The target is a thioredoxin domain-containing protein from Desulfobacteraceae, and the sequence used here may be just one domain of it. Its site spans the N-terminal helix and the region around the thioredoxin-type cysteine pair.

Target sequence: MKYKKRTITLILLACSLTFAWAATPEKTTRITWTTYEKGMAMAEKQNKKIFLYFHADWCTYCKKMELTTFKDKGIIDYLNKNYIAITVDSDREKKIASRFGVRGLPTTWFLKSDSGKLSSMPGYIDANRLLTILKFINTESYEKMSYQDFKATL

The starting design is a 90-residue minibinder: EDEDEDEDEDLSFRDYDPEEVEEEARRYGGEDEAEKVLYRMFKRMLRAQGLDPESVENDPEMMEIAFIAFMSYLKNRRPRLYEIFMRYLQ

Co-folded model of the target and the binder:
Amino acid sequence: MKYKKRTITLILLACSLTFAWAATPEKTTRITWTTYEKGMAMAEKQNKKIFLYFHADWCTYCKKMELTTFKDKGIIDYLNKNYIAITVDSDREKKIASRFGVRGLPTTWFLKSDSGKLSSMPGYIDANRLLTILKFINTESYEKMSYQDFKATL
Amino acid sequence: EDEDEDEDEDLSFRDYDPEEVEEEARRYGGEDEAEKVLYRMFKRMLRAQGLDPESVENDPEMMEIAFIAFMSYLKNRRPRLYEIFMRYLQ
Repeated sequence: MKYKKRTITLILLACSLTFAWAATPEKTTRITWTTYEKGMAMAEKQNKKIFLYFHADWCTYCKKMELTTFKDKGIIDYLNKNYIAITVDSDREKKIASRFGVRGLPTTWFLKSDSGKLSSMPGYIDANRLLTILKFINTESYEKMSYQDFKATL
Repeated sequence: EDEDEDEDEDLSFRDYDPEEVEEEARRYGGEDEAEKVLYRMFKRMLRAQGLDPESVENDPEMMEIAFIAFMSYLKNRRPRLYEIFMRYLQ
């Protein structure tokens, strides 16, 4: 089936109705995002690892991650408890994106509480996979075993 | 210059001039021309991130997500274009 001009008009109408309902996610059940400068200071002060998320408004897979992965209650709870979550708009913060070598979006970086780089993961990550990665890094299991071995313990 | 020309095209969907878009739409029949520009801009946005527009359009879930991202971009970063498109599509 091919999408044409009429197809895009129909999707516009459907998306208009979706826009009204997409504004319902409200409050206590979302990731607590911070800015880069504030988040770096918070992480050091609280001795927490950093979850650094690079995105842009036009990024389709960023939107998918925001509508699915970042809406998962397990992800929200684990990130809010164990990490400082930093969001970076790569169009507005080009120097920060360049500093982390971000070439495609989304890109996720994990940092130590002192800003030391641990790992980067380009691309969309679903909730189940991200939760495993969050645990692997937060428990510092990477000092003891491979990621594949860690997955086997779950 | 010559070896860098293709890099600028990767993000060319961000270079649309709202006044040119509105004038083109008005000159050539309004609704139909605005829809063409919107669709062209949308396809460029997809290609800039390595997505094939035909593949996205054949996947209703991805098409919806892609369009939400596009409308978010227009609303947040190109509000003049967003207003023009919403005017002609109502």

At the outset, binder F13, M45 and Y73 lie against target W58, binder Q49 hydrogen-bonds to target W58 and T60, and the binder's fourth helix runs past target D57, T60, Y61, K63 and K64. Nothing here is measured: the complexes are computed structures, and every effect on binding is judged from those models. Each step mutates the best design so far, called the parent. Mutated positions always belong to the binder.

Step 1 is N to F at position 58, in the third helix, where the asparagine has no steady contact with the target. The predicted outcome is a large loss of affinity. The variant cannot be placed on the target with confidence, and the parent stays. No lost contact accounts for this, though a bulky ring in place of a small polar group may upset the binder's own fold.

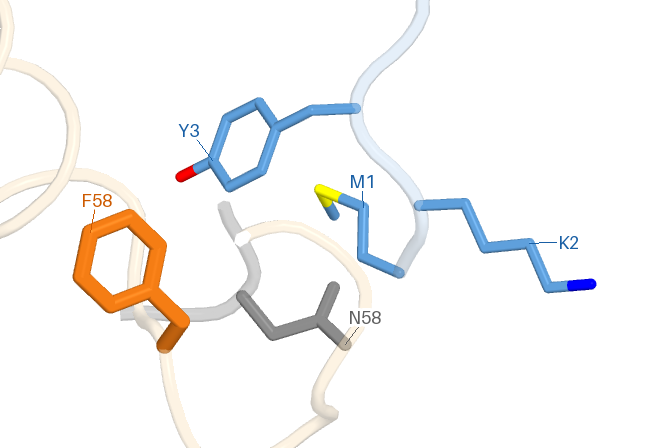
N to F at position 58, overlaid on the parent's pose near target M1, K2 and Y3, with the old side chain in gray, the new one in orange and target residues in blue. In every panel, a dashed line is a polar contact in that particular model; only those that persist from model to model count as bonds in the text.

Step 2 is I to N at position 65, in the fourth helix. The isoleucine rests against target T60, K63 and K64. In terms of predicted binding, this is a long way backward from the parent. No reliable pose emerges, and the mutation is dropped. Isoleucine probably covers the threonine methyl group and the hydrocarbon stems of the lysines, a job for which a polar amide is poorly suited.

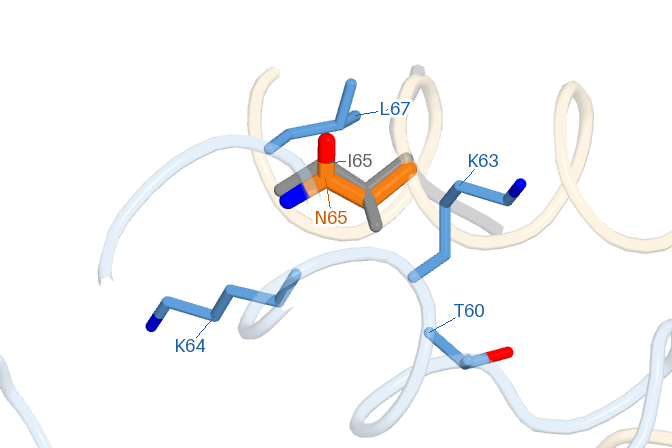
I to N at position 65, overlaid on the parent's pose, with target T60, K63, K64 and L67.

Step 3 is E to K at position 57, a third-helix glutamate with no lasting hold on the target. If this mutation is introduced, binding is expected to improve, and the variant becomes the parent. The lysine finds no steady partner either, but the pose shifts and binder Q49 stops packing against target C59. The contacts do not explain the gain, which may come indirectly from the changed charge on this helix.

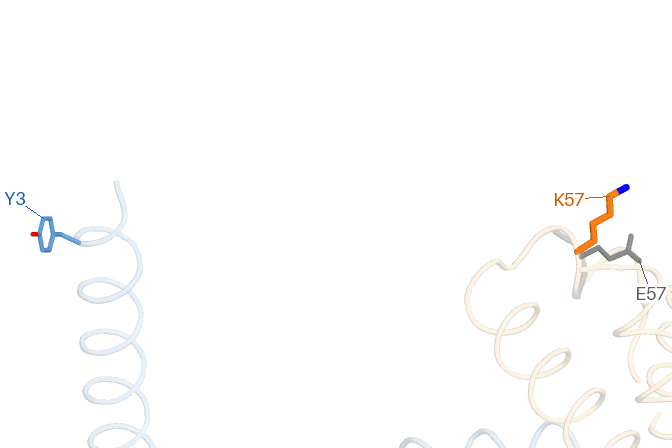
E to K at position 57, with target Y3.

Step 4 is L to F at position 46, in the second helix, where the leucine only grazes target T60. The prediction is a large drop in affinity, so the parent is kept. The phenylalanine makes no steady target contact, although binder M62 now reaches target K64. The ring may be too large for this spot and disturb the binder's packing behind the interface.

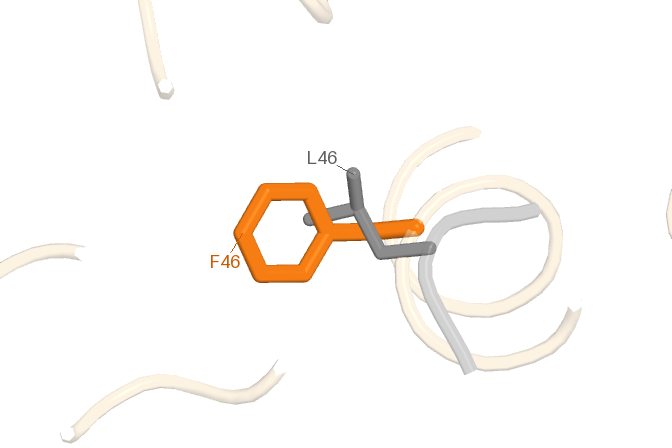
L to F at position 46, with the parent overlaid on the new pose and no target residue close enough to draw.

Step 5 combines F to L at position 67 with S to T at position 72, both in the fourth helix. In the current parent the phenylalanine has no steady target contact, and the serine just brushes target D57 and K63. For modelled binding, the pair is an improvement over the parent, and both mutations are carried forward. The pose shifts, with binder L67 settling against target I11 and L12 and binder T72 against target D57. Leucine plausibly fits the aliphatic face of the N-terminal helix, while threonine adds a methyl group for packing and keeps a hydroxyl beside the aspartate. Neither is tested alone, so the credit cannot be divided.

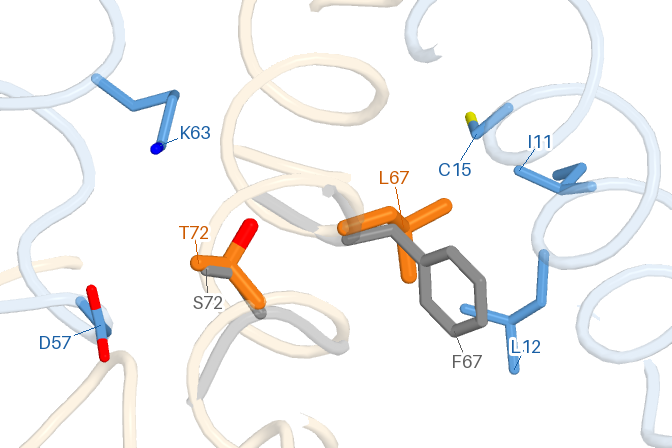
F to L at position 67 and S to T at position 72, with the parent overlaid on the new pose and target I11, L12, C15, D57 and K63 drawn.

Step 6 pairs F to L at position 42, in the second helix, with Y to F at position 82, in the fifth. Neither original residue touches the target consistently. With these mutations in place, binding is predicted to weaken, and they are discarded. The replacements also lack steady contacts, but the pose moves: binder L51 gains target Y61, and binder R77 loses its packing on target R92. Altered packing within the binder is a possible cause, and either mutation could be responsible.

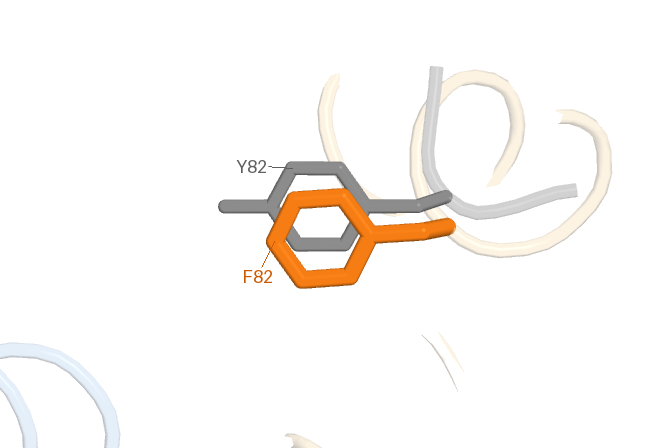
Y to F at position 82, with no target residue close enough to draw.

Step 7 is K to L at position 57 together with M to L at position 71. The lysine has no steady partner, and the methionine, in the fourth helix, lies on target L12. The predicted outcome is essentially no change in affinity, so the parent stands. Binder L57 skims target M1, K2, Y3 and I8, binder L71 moves to target C15 and S16, and binder F70 takes up contact with target L12. This looks like an even trade along the N-terminal helix. It also suggests that the gain in step 3 owes more to losing the glutamate than to adding a positive charge.

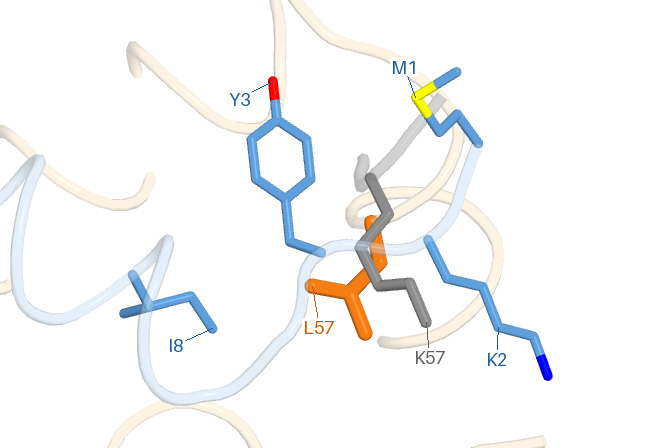
K to L at position 57, with target M1, K2, Y3 and I8.

Step 8 brings P to E at position 60 and M to F at position 63. Both sit early in the fourth helix, without steady target contacts. In terms of computed binding, the pair is neither a gain nor a loss, and it is not kept. The new side chains do not engage the target either, which probably explains why such different chemistry is tolerated.

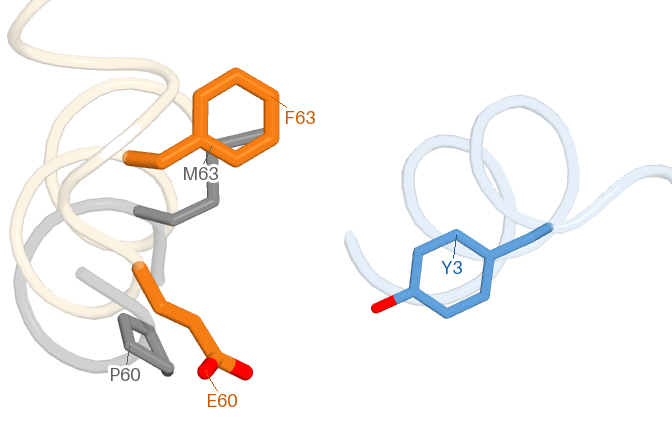
P to E at position 60 and M to F at position 63, with target Y3.

Step 9 again has P to E at position 60, now with M to H at position 86, in the fifth helix. Neither the proline nor the methionine holds on to the target. If both are replaced, binding is expected to stay about the same, and the parent remains. The glutamate and histidine likewise form no lasting contacts, so the interface presumably feels little of the change.

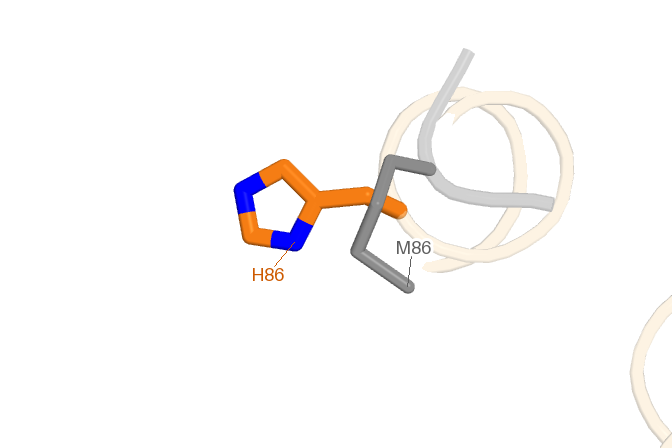
M to H at position 86, with no target residue close enough to draw.

Step 10 is M to E at position 62 plus I to E at position 65. The methionine leans on target Y61, and the isoleucine on target T60, K63 and K64. The prediction is a severe loss of affinity. The model finds no dependable pose, and the variant is set aside. Glutamate might seem a match for the nearby lysines, but burying charge in a nonpolar contact is costly. This agrees with step 2, although the share due to position 62 is unknown.

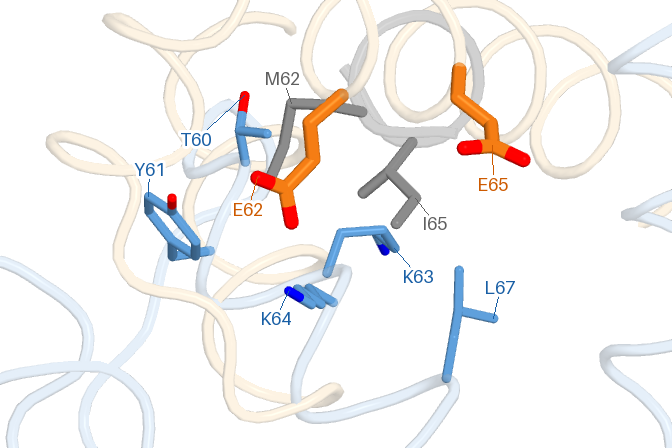
M to E at position 62 and I to E at position 65, overlaid on the parent's pose, with target T60, Y61, K63, K64 and L67.

Step 11 is M to L at position 71 alone, replacing the side chain that rests on target L12. For predicted binding, this comes out level with the parent, which is retained. The leucine packs against target C15 instead, and binder L51 picks up target Y61. As in step 7, either hydrophobic side chain seems able to find a partner on the N-terminal helix.

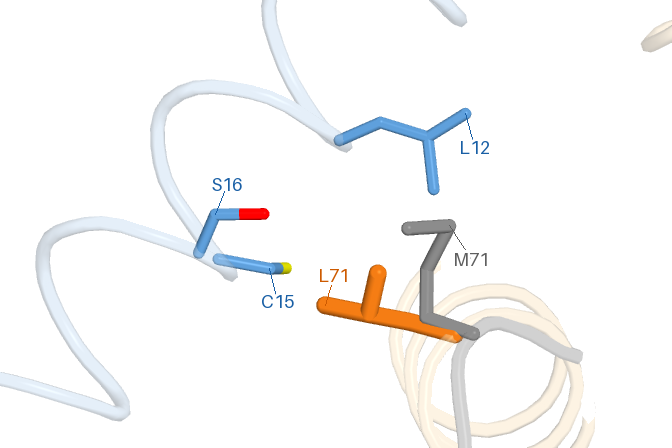
M to L at position 71, with target L12, C15 and S16.

Step 12 is M to H at position 86 alone, where the methionine has no steady target contact. With this mutation, modelled binding stays much as it was, and the parent is unchanged. The histidine also stays out of the interface, consistent with step 9.

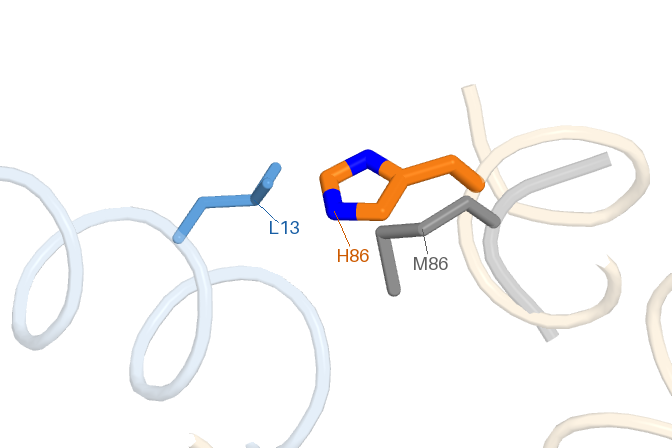
M to H at position 86, with target L13.

Step 13 joins M to Q at position 71 with T to K at position 72. These neighbors pack on target L12 and D57, respectively. The predicted outcome is a steep fall in affinity. No trustworthy pose is found, and neither mutation is kept. Glutamine is probably too polar for the leucine surface, and lysine may be too long for the threonine's place despite the aspartate's opposite charge. Either could be enough to cause the loss.

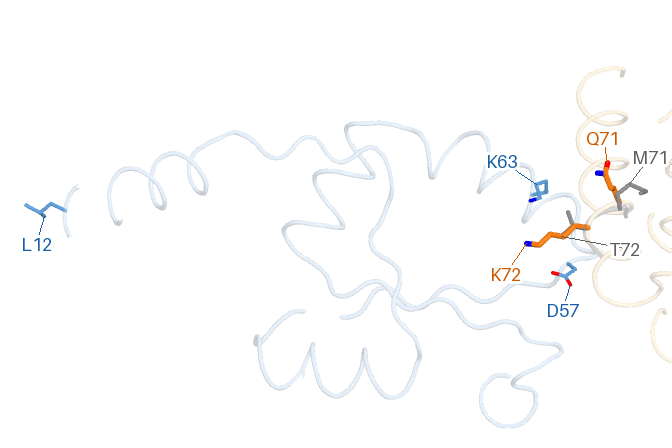
M to Q at position 71 and T to K at position 72, with target L12, D57 and K63.

Step 14 is P to E at position 60 alone, where the proline has no lasting target contact. In terms of expected binding, it is neither better nor worse than the parent, which stays. The pose shifts, yet the glutamate gains no steady partner. Together with steps 8 and 9, this suggests that the proline is dispensable.

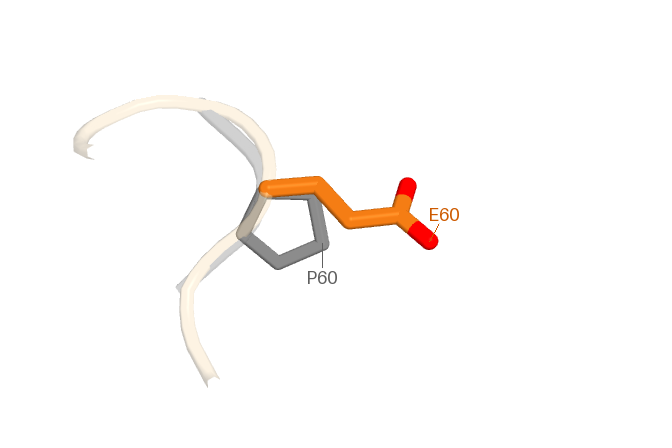
P to E at position 60, with no target residue close enough to draw.

Step 15 is N to E at position 76, in the fourth helix. The asparagine both packs against and hydrogen-bonds to target D57. If glutamate is introduced here, binding is predicted to weaken, so the asparagine is kept. Binder E76 still touches target D57 and forms a backbone hydrogen bond with target R92, but the bond to D57 is gone, as is the packing of binder R77 on target R92. The likely reason is that an amide can donate a hydrogen bond to aspartate, whereas a carboxylate repels it.

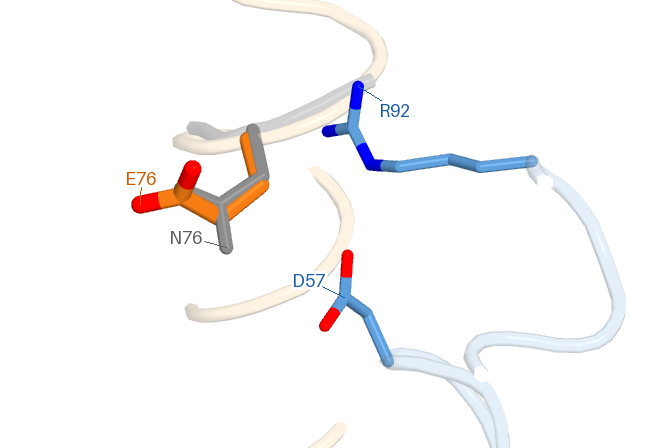
N to E at position 76, with target D57 and R92.

Step 16 is Y to R at position 73 with R to H at position 77. The tyrosine lies against target D57 and W58, and the arginine packs on target R92 despite their like charges. The prediction is a large loss of affinity. The variant has no convincing pose, and the parent is kept. Removing the aromatic ring beside the tryptophan is a plausible cause, but the effect of the histidine cannot be separated from it.

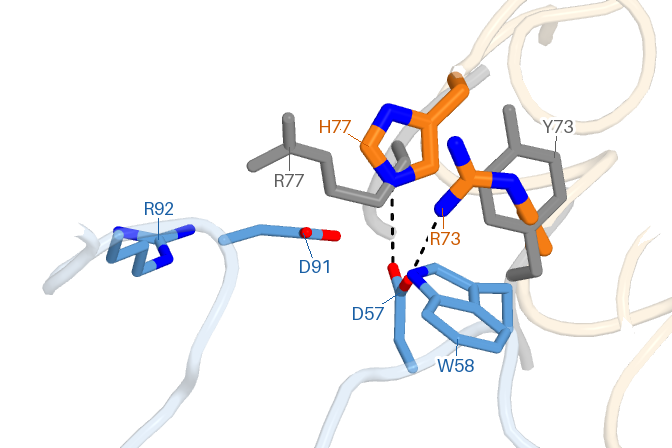
Y to R at position 73 and R to H at position 77, with target D57, W58, D91 and R92.

The best design overall comes from step 5 and carries E to K at position 57, F to L at position 67 and S to T at position 72. It is predicted to bind better than the starting design, and its interface is modelled with confidence.

Final sequence: EDEDEDEDEDLSFRDYDPEEVEEEARRYGGEDEAEKVLYRMFKRMLRAQGLDPESVKNDPEMMEIALIAFMTYLKNRRPRLYEIFMRYLQ

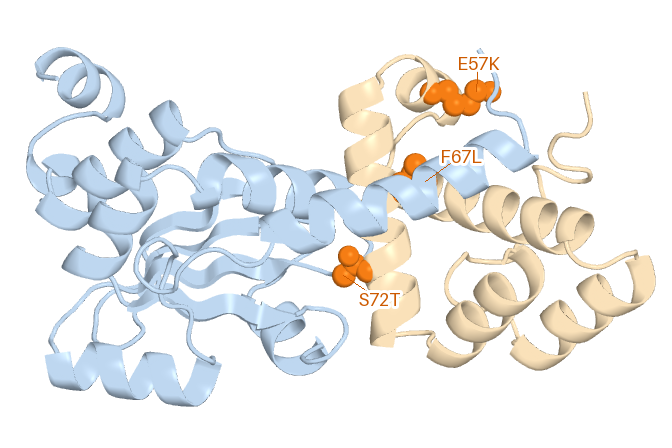
The whole final complex, with the target in pale blue, the binder in pale orange and the side chains that differ from the start as orange spheres.

The predictions favor a binder whose fourth helix bridges the target's N-terminal helix and the region around target W58. On the first surface, they favor hydrophobic side chains: leucine at binder position 67 against target I11 and L12, and methionine or leucine at 71. On the second, they favor nonpolar packing, with binder I65 on target T60, K63 and K64, binder M62 on target Y61, and binder Y73 on target W58. Beside target D57, compact neutral polar residues are preferred, namely threonine at binder position 72 and asparagine at 76. Of these preferences, those at 62, 67, 72 and 73 rest on paired mutations only. The final model also has binder F13, R14, M45 and A69 around target W58, binder Q49 hydrogen-bonded to target W58 and T60, and salt bridges from binder D2 and E31 to target K5 and R6, though no step tests them.

The predictions argue against polar or charged residues at binder position 65, glutamate at 57 or 76, and phenylalanine at 46 or 58. Binder positions 60, 63 and 86 tolerate the substitutions tried, but a lack of target contacts does not by itself make a position safe to change.